Designing a nanobody against a Pantoea HNH endonuclease

How do you grip a patch of strand and loop where greasy side chains sit among charged ones and polar backbone groups? Covering the greasy parts pushes away water, but any polar group buried along the way needs a new partner. That is the problem at this site on an HNH endonuclease from Pantoea, and the binder is a nanobody (VHH).

Target sequence, possibly one domain of the protein: MFYSKLKRQKSYEKKKDGSYYAYNHYKEAIIQDCLESCVYCDVHYREHAFEGMQLDHFRPQDYFKEHINNPENLVLSCPKCNRLKSNHWPGDKKDFNKPSHDGVIGFIDPFVEDIQEYYCVDSKGFLQALKEPAPYVIEILDLNRPSRIKVRQLRIIRSLLSKALKDIDNRVDFSI

Starting nanobody: EVQLVESGGGLVQAGGSLRLSCVASGITIAFTILAWYRQPPGNERDWVATINEDQTYRADSVKGRFTVSRDNAKNTLYLQMNSLEPEDTATYYCWDTGRRIWGQGTLVTVSS

Structure prediction before any mutation:
């Protein structure tokens, strides 16, 4: 199960001259906006806390230097997804306002679109594409790597156990 | 060898209905995520619908009018299209999302 469409906070803190602080200033705000999870693989901070989480420039800073400190270009990423994404950007490398994908390849902006429209998780814990550009993203970010399949399998098991405990509780006659 | 073969396209009046079929070989449709796409003349392809083991997903533009289903015994995916509009005119493709395999397409023309 992937997260639903994310929301950025209404505004981000600015200096007196109207410019943004250095991007690391916004880390706590971005953690909250991304629900403490990697926007690419959906791993939660608690499920992968020993590796930590990183701020990622959704539109790579190599191409969008004027947006390095723009918090609307920041997302939360696990280290592996950040490293695999690197500066991959199949779209326009000059115009910040162009879409992040063309409906075939590119990255899905979690604050613009509902990620659940692109992915589902099967009973074996594999992330499956529902429409493009999800196959591109799954491949480039190796989203079915063993560590992530394991996280999804554990979520499935926990969900089944929680349901089973509820079913037992509802069916047992508790005479005190 | 995986193959997807669409059929059932044709000319239909606005307000009418058509059912498209996609016969699969080399895969078991019951365990495969399949999608319908369409490409209007002179335009880019658009996602229409996807079916997995549990549920179906549809684009907002076809919600309430199109239904995706399958017949596992015939290894066939269906697209039931109702209340057709001229803007539904397109070549319709069956697509295996995981293998990235496309069918040859079937043309649907909706006359006003």
């Amino acid at each position: 199960m992937f997260y639903s469409k994310l929301k950025r906070q209404k505004s981000y803190e600015k200096k007196k001259d109207g410019s943004y602080y250095a991007y690391n200033h916004y880390k706590e705000a971005i953690i909250q906006d991304c629900l403490e999870s990697c926007v690419y693989c959906d791993v939660h901070y608690r499920e992968h806390a020993f590796e930590g989480m990183q701020l990622d420039h959704f539109r790579p800073q190599d191409y969008f230097k004027e947006h390095i400190n723009n918090p609307e270009n920041l997302v939360l990423s696990c280290p592996k997804c950040n490293r695999l994404k690197s500066n991959h950007w199949p779209g326009d490398k000059k115009d910040f306002n162009k879409p992040s994908h063309d409906g075939v390849i590119g990255f899905i902006d979690p604050f613009v679109e509902d990620i659940q429209e692109y992915y589902c998780v099967d009973s074996k814990g594999f992330l499956q594409a529902l429409k493009e550009p999800a196959p591109y993203v799954i491949e480039i970010l190796d989203l079915n790597r063993p560590s992530r399949i394991k996280v999804r399998q554990l979520r499935i098991i926990r969900s089944l156990l929680s349901k089973a405990l509820k079913d037992i509780d509802n069916r047992v006659d508790f005479s005190i | 060898e995986v193959q997807l073969v669409e059929s059932g396209g044709g000319l239909v009046q606005a307000g009418g209905s058509l059912r498209l079929s996609c016969v699969a070989s080399g895969i078991t449709i019951a365990f495969t995520i399949l999608a319908w796409y369409r490409q209007p003349p002179g335009n880019e392809r658009d996602w229409v619908a996807t079916i997995n083991e549990d549920q179906t997903y549809r684009a907002d533009s076809v919600k309430g009018r199109f239904t995706v289903s399958r017949d596992n015994a015939k290894n066939t995916l269906y697209l039931q299209m109702n209340s057709l509009e001229p803007e539904d005119t397109a070549t319709y493709y069956c697509w295996d999302t995981g293998r990235r395999i496309w069918g040859q397409g079937t043309l649907v023309t909706v006359s006003s």

Every structure here is computed, and every effect comes from a model's assessment of the interface rather than from a measurement. Numbering runs sequentially along each chain, with no antibody scheme. Each mutant is built on and compared with the baseline, meaning the best design so far.

Mutant 1. Consider T50V, which is predicted to worsen binding sharply. The nanobody's T50, in CDR2, rests against target L130 and hydrogen bonds to its backbone. With valine, the model finds no reliable way to dock the two proteins. Valine has nearly the same shape but a methyl in place of the hydroxyl, so the missing polar group is the likely cause. T50 stays.

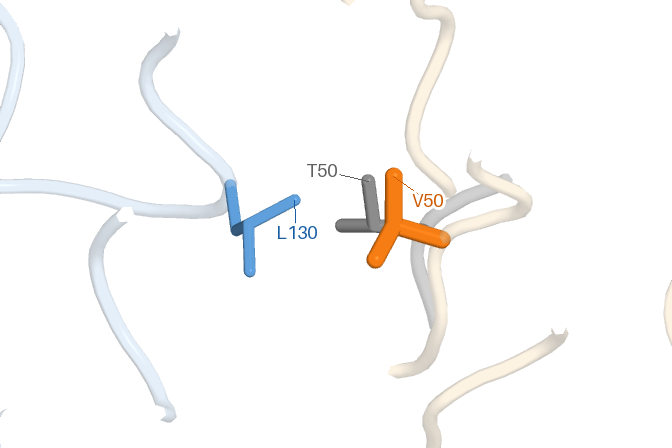
T50V near target L130, overlaid on the earlier pose, with the old side chain gray, the new one orange and target residues blue. Throughout, dashed lines are the polar contacts of just the one model drawn; only those that persist from model to model count as bonds in the text.

Mutant 2. R100N is expected to improve binding. In CDR3, R100 lies against target P135, hydrogen bonds to its backbone and forms a salt bridge with target E139, whereas asparagine makes no lasting contact. The contacts don't explain the gain, though a long, flexible arginine may cost more to immobilize and desolvate than it returns. R100N enters the baseline.

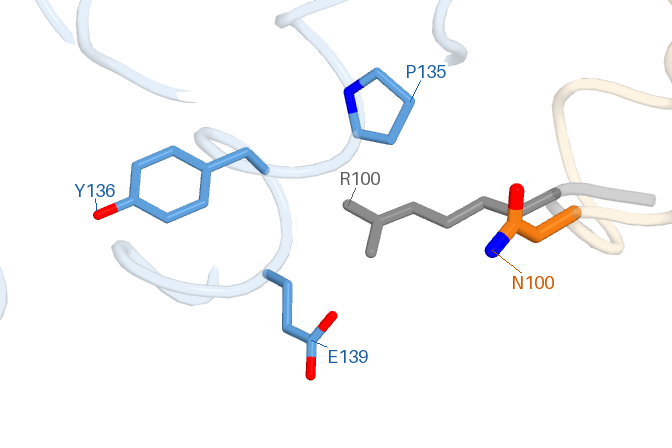
R100N with target P135, Y136 and E139.

Mutant 3. Under Y57I plus T97E, predicted affinity goes down steeply. In the baseline, Y57 in CDR2 covers target L130, while T97 in CDR3 sits against target A129 and hydrogen bonds to its backbone. The mutant has no dependable placement. Losing the aromatic ring could be responsible, as could putting a charge beside the backbone, and the pair can't separate these. Neither is kept.

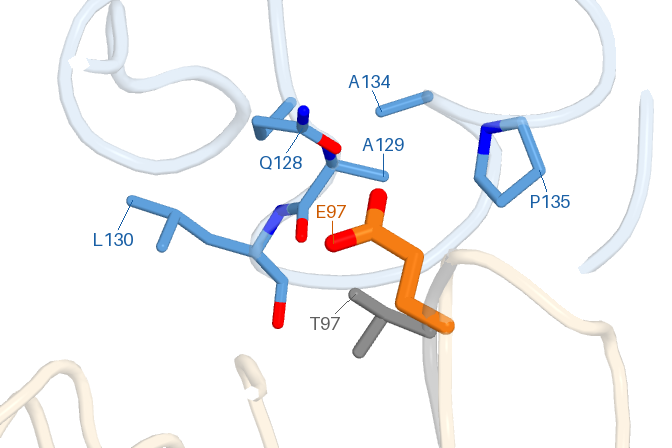
T97E overlaid on the earlier pose, with target Q128, A129, L130, A134 and P135.

Mutant 4. Here's the takeaway for T97R: modelled binding deteriorates badly. Threonine's close fit against target A129 gives way to an uncertain docking, and this time position 97 alone is responsible. Arginine can donate hydrogen bonds, but it is probably too long to do so where threonine fits. The baseline is unchanged.

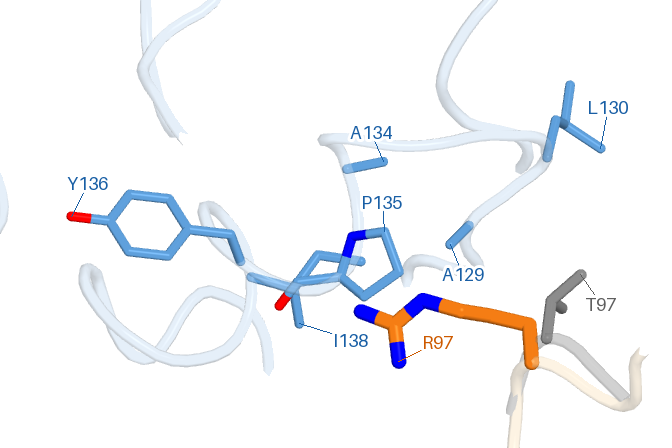
T97R overlaid on the earlier pose, with target A129, L130, P135, Y136 and I138.

Mutant 5. The predicted consequence of W95R is greatly weakened binding. W95 in CDR3 spreads across target K131, E132 and P135, and with arginine the model can't settle on a complex. You might expect arginine to pair with E132, but a broad ring seems better suited to lying against proline and the hydrocarbon parts of the charged side chains. W95 stays.

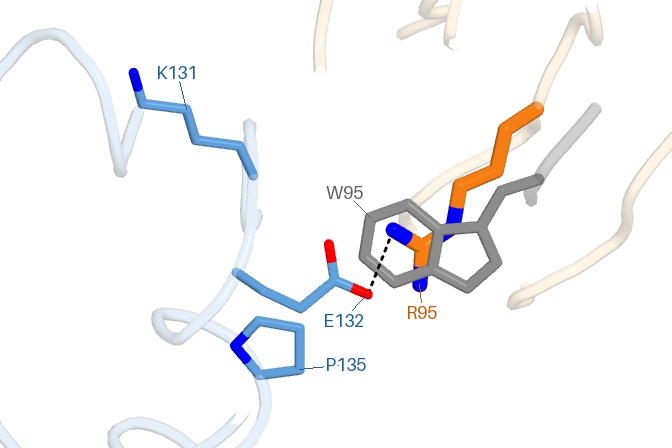
W95R with target K131, E132 and P135.

Mutant 6. Consider I33Y with Y57L, a pair expected to make binding much worse. I33 in CDR1 leans on target Q128 and Y57 on target L130, but the mutant yields no trustworthy arrangement. Tyrosine may crowd Q128, or leucine may cover L130 less well than a ring does. Both are discarded.

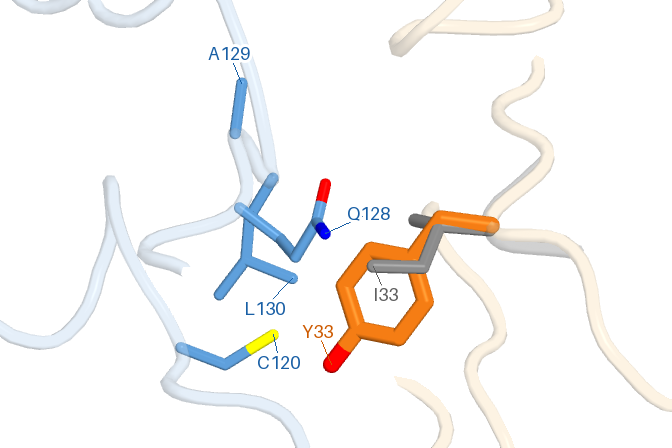
I33Y overlaid on the earlier pose, with target C120, Q128, A129 and L130.

Mutant 7. I33A with Y57W is expected to improve binding. Where I33 pressed on target Q128, alanine only grazes Q128 and A129. Tryptophan keeps tyrosine's contact with target L130 and also reaches C120. Elsewhere, the nanobody's N52 gains a hydrogen bond to Q128, while framework Y37 and R45 lose their packing against target E132 and V104, respectively. The larger ring plausibly buries more nonpolar surface, and alanine may make room near Q128, but this mutant can't divide the credit. Both mutations join R100N in the baseline.

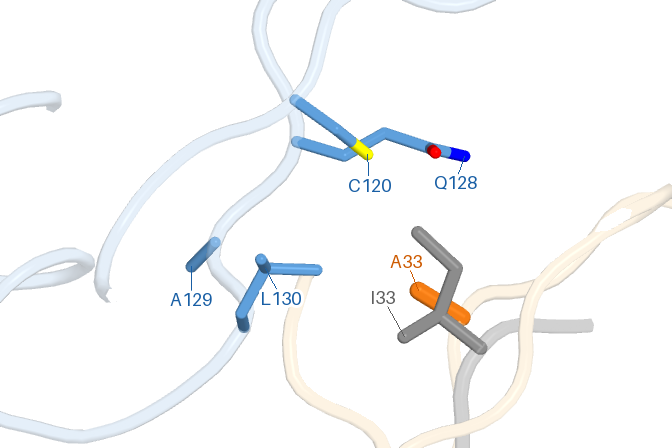
I33A with target C120, Q128, A129 and L130.

Mutant 8. Under T97I, computed affinity falls a long way. The baseline's hold on target A129 is replaced by no convincing docking at all. Isoleucine keeps threonine's branched shape, but it is larger and lacks the hydroxyl, and either difference could matter next to the target's backbone. T97 stays.

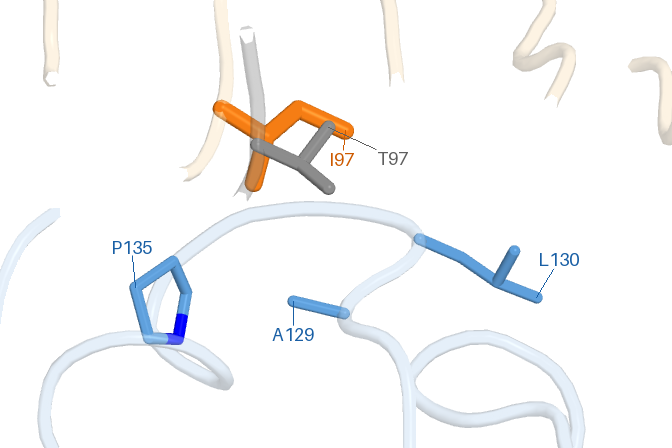
T97I with target A129, L130 and P135.

Mutant 9. The takeaway for T50F plus E53V is that predicted binding deteriorates severely. T50 bonds to the backbone of target L130, while E53, also in CDR2, only brushes target S123. The model cannot place this mutant reliably. Phenylalanine removes the hydroxyl, as valine did, and adds bulk, which makes it a reasonable suspect, but E53V may contribute too. Neither is carried forward.

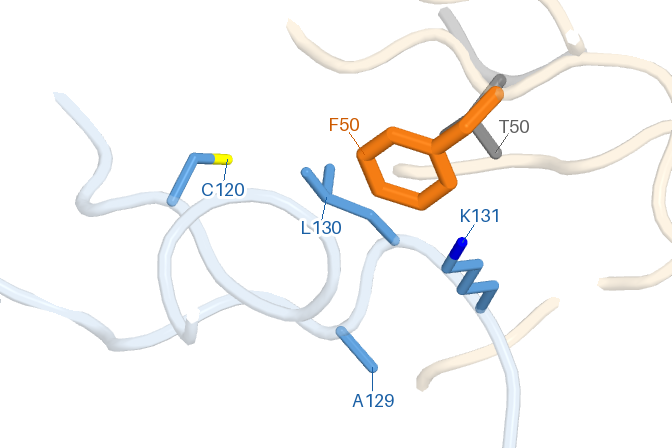
T50F overlaid on the earlier pose, with target C120, A129, L130 and K131.

Mutant 10. The expected consequence of E53Q is much weaker binding. Glutamate makes only glancing contact with target S123, and glutamine has no persistent partner. So small a change in contacts doesn't account for so large a drop. Since the two side chains are similar in shape, the negative charge may matter, perhaps through longer-range electrostatics or the shape of CDR2. E53 stays.

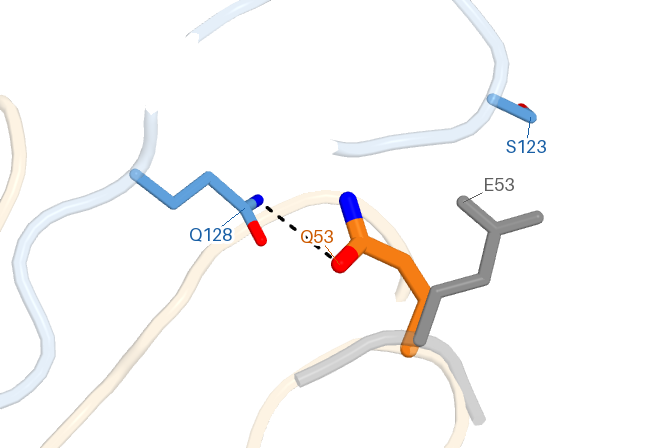
E53Q with target S123 and Q128.

Mutant 11. Consider the reversion W57Y, which is predicted to worsen binding. Tyrosine still lies on target L130 but no longer reaches C120. This isolates position 57: with A33 present, tryptophan is the better residue, probably because its larger ring spans both. Whether I33A helps in its own right remains open. W57 stays.

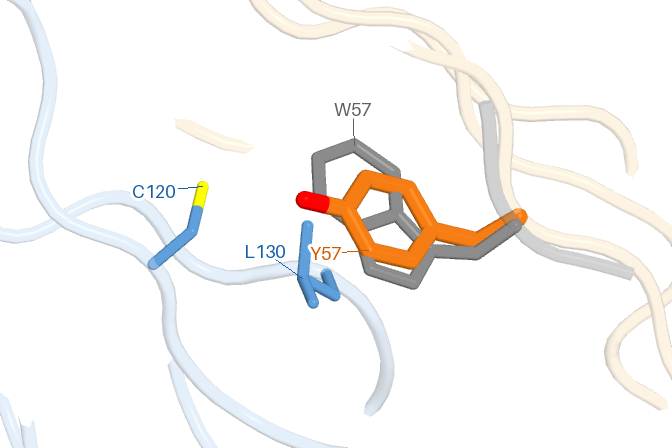
W57Y with target C120 and L130.

Mutant 12. E53N with W57V is expected to weaken binding drastically. The baseline touches target S123 lightly through E53 and covers C120 and L130 with W57, but this mutant has no credible bound arrangement. It gives up both the charge and the large ring. Each loss is unfavorable in an earlier single mutant, so both may count here. The baseline stands.

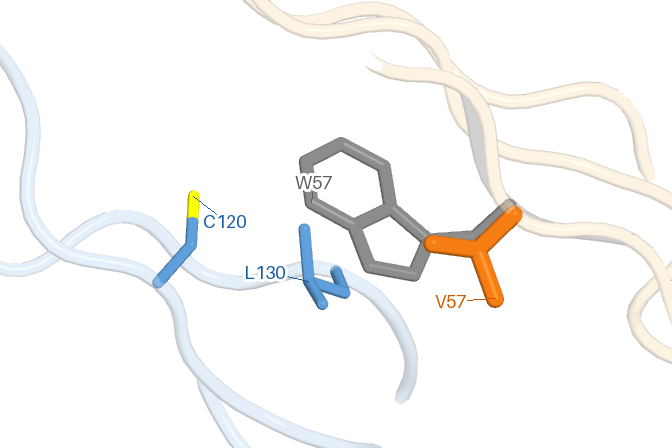
W57V overlaid on the earlier pose, with target C120 and L130.

Mutant 13. Under T97N, modelled affinity drops heavily. Asparagine is fairly small and can hydrogen bond, yet the fit against target A129 gives way to an unresolved docking. Taken with arginine and isoleucine, this suggests that neither polarity nor branching is enough, and that the spot needs threonine's compact combination of the two. T97 is retained.

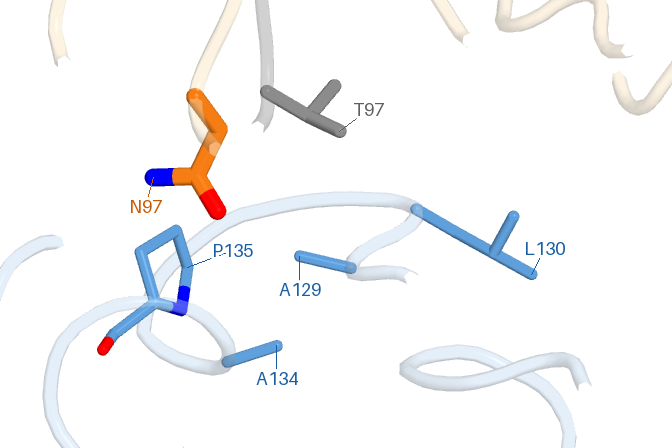
T97N overlaid on the earlier pose, with target A129, L130, A134 and P135.

Mutant 14. Here's the takeaway for F31L: predicted binding holds about steady. F31 in CDR1 only skims target Q128, and leucine makes no consistent contact. The ring apparently contributes little at this edge of the interface. With no clear gain, the baseline keeps F31.

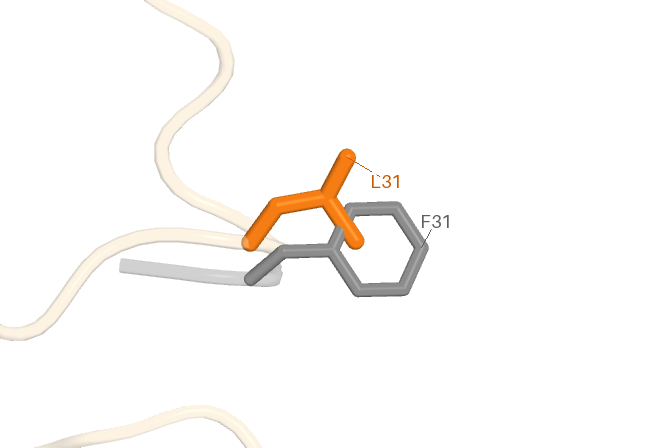
F31L, with no target residue close enough to be drawn.

Mutant 15. The computed consequence of W95L is a large loss of binding. Tryptophan's contacts with target K131, E132 and P135 disappear, leucine finds no stable replacement, and the nanobody docks in a different pose. Since both a charged and a smaller hydrophobic substitute fare badly, the broad aromatic surface is probably what matters. W95 stays.

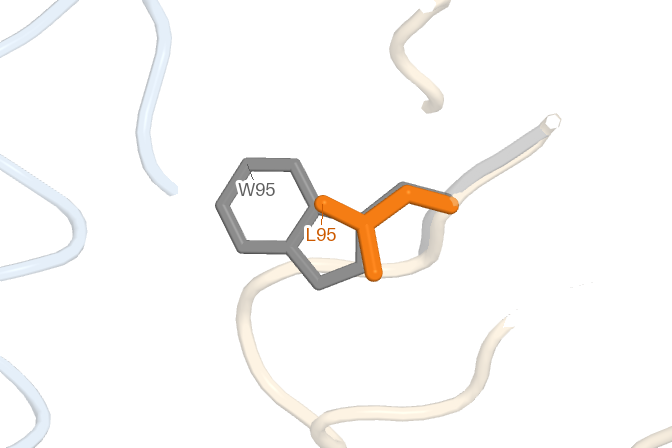
W95L, with the old binder overlaid on the new pose and no target residue close enough to be drawn.

Mutant 16. Consider N52D with E53T, which is predicted to worsen binding greatly. In CDR2, N52 hydrogen bonds to target Q128 and E53 sits at the fringe of S123. The mutant's placement is unreliable. Aspartate lacks asparagine's amide donor and threonine lacks glutamate's charge, so either could be at fault. Moving the negative charge one position over is evidently no rescue here. Neither is kept.

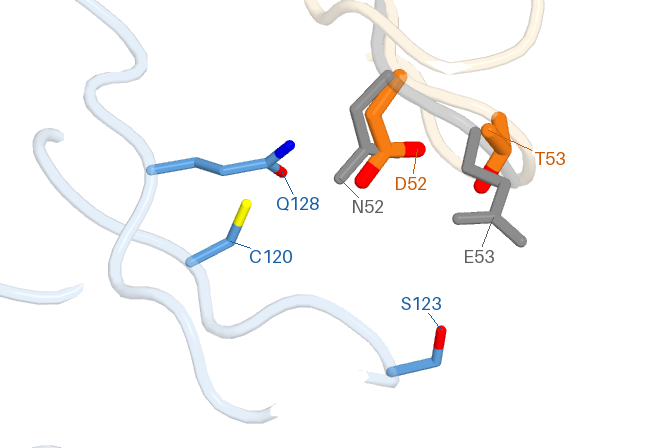
N52D and E53T overlaid on the earlier pose, with target C120, S123 and Q128.

Mutant 17. N52Y with T97E is expected to weaken binding markedly. The mutations replace the residues that hydrogen bond to target Q128 and the A129 backbone, and no well-defined complex emerges. The other substitutions at 97 make T97E a likely contributor, so this says little about tyrosine at 52. Both are dropped.

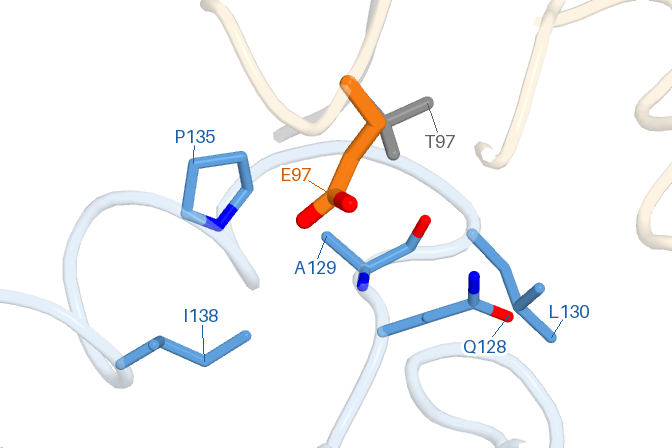
T97E overlaid on the earlier pose, with target Q128, A129, L130, P135 and I138.

The best design overall is mutant 7, which carries I33A, Y57W and R100N. It is predicted to bind far better than the starting nanobody, and the model is confident about its interface.

Final sequence: EVQLVESGGGLVQAGGSLRLSCVASGITIAFTALAWYRQPPGNERDWVATINEDQTWRADSVKGRFTVSRDNAKNTLYLQMNSLEPEDTATYYCWDTGRNIWGQGTLVTVSS

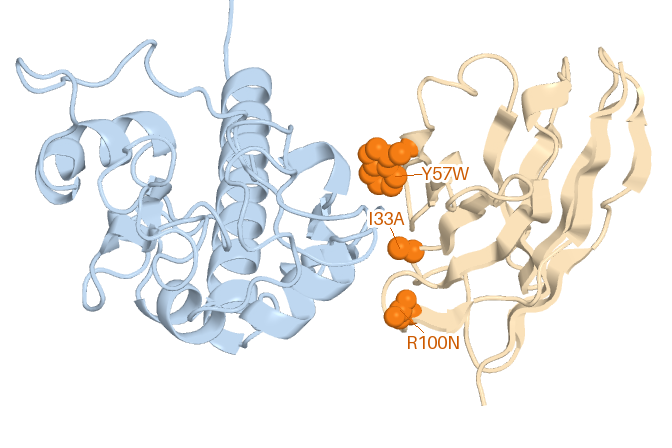
The whole final complex, with the target pale blue, the binder pale orange and the side chains that differ from the start as orange spheres.

So what does this target want? The predictions favor a binder that follows the stretch from target Q128 to P135, combining compact hydrogen bonding residues with broad aromatic ones. That means threonines at binder positions 50 and 97, against the backbone of L130 and A129, and tryptophans at 57, over C120 and L130, and at 95, over K131, E132 and P135.

The nanobody's framework contributes too, although it is never mutated here. Y37 hydrogen bonds to the backbone of target E132, R45 forms a salt bridge with E132, and W47 lies against K131 while bonding to the L130 backbone.

Around that core, the predictions favor glutamate at binder position 53, despite its slight contact, and asparagine over arginine at 100, despite the lost salt bridge. A33 and N52 both sit by target Q128, but neither is tested alone, while position 31 tolerates leucine. Going by these models, avoid replacing either threonine with a greasy or larger residue, shrinking either tryptophan, or neutralizing E53.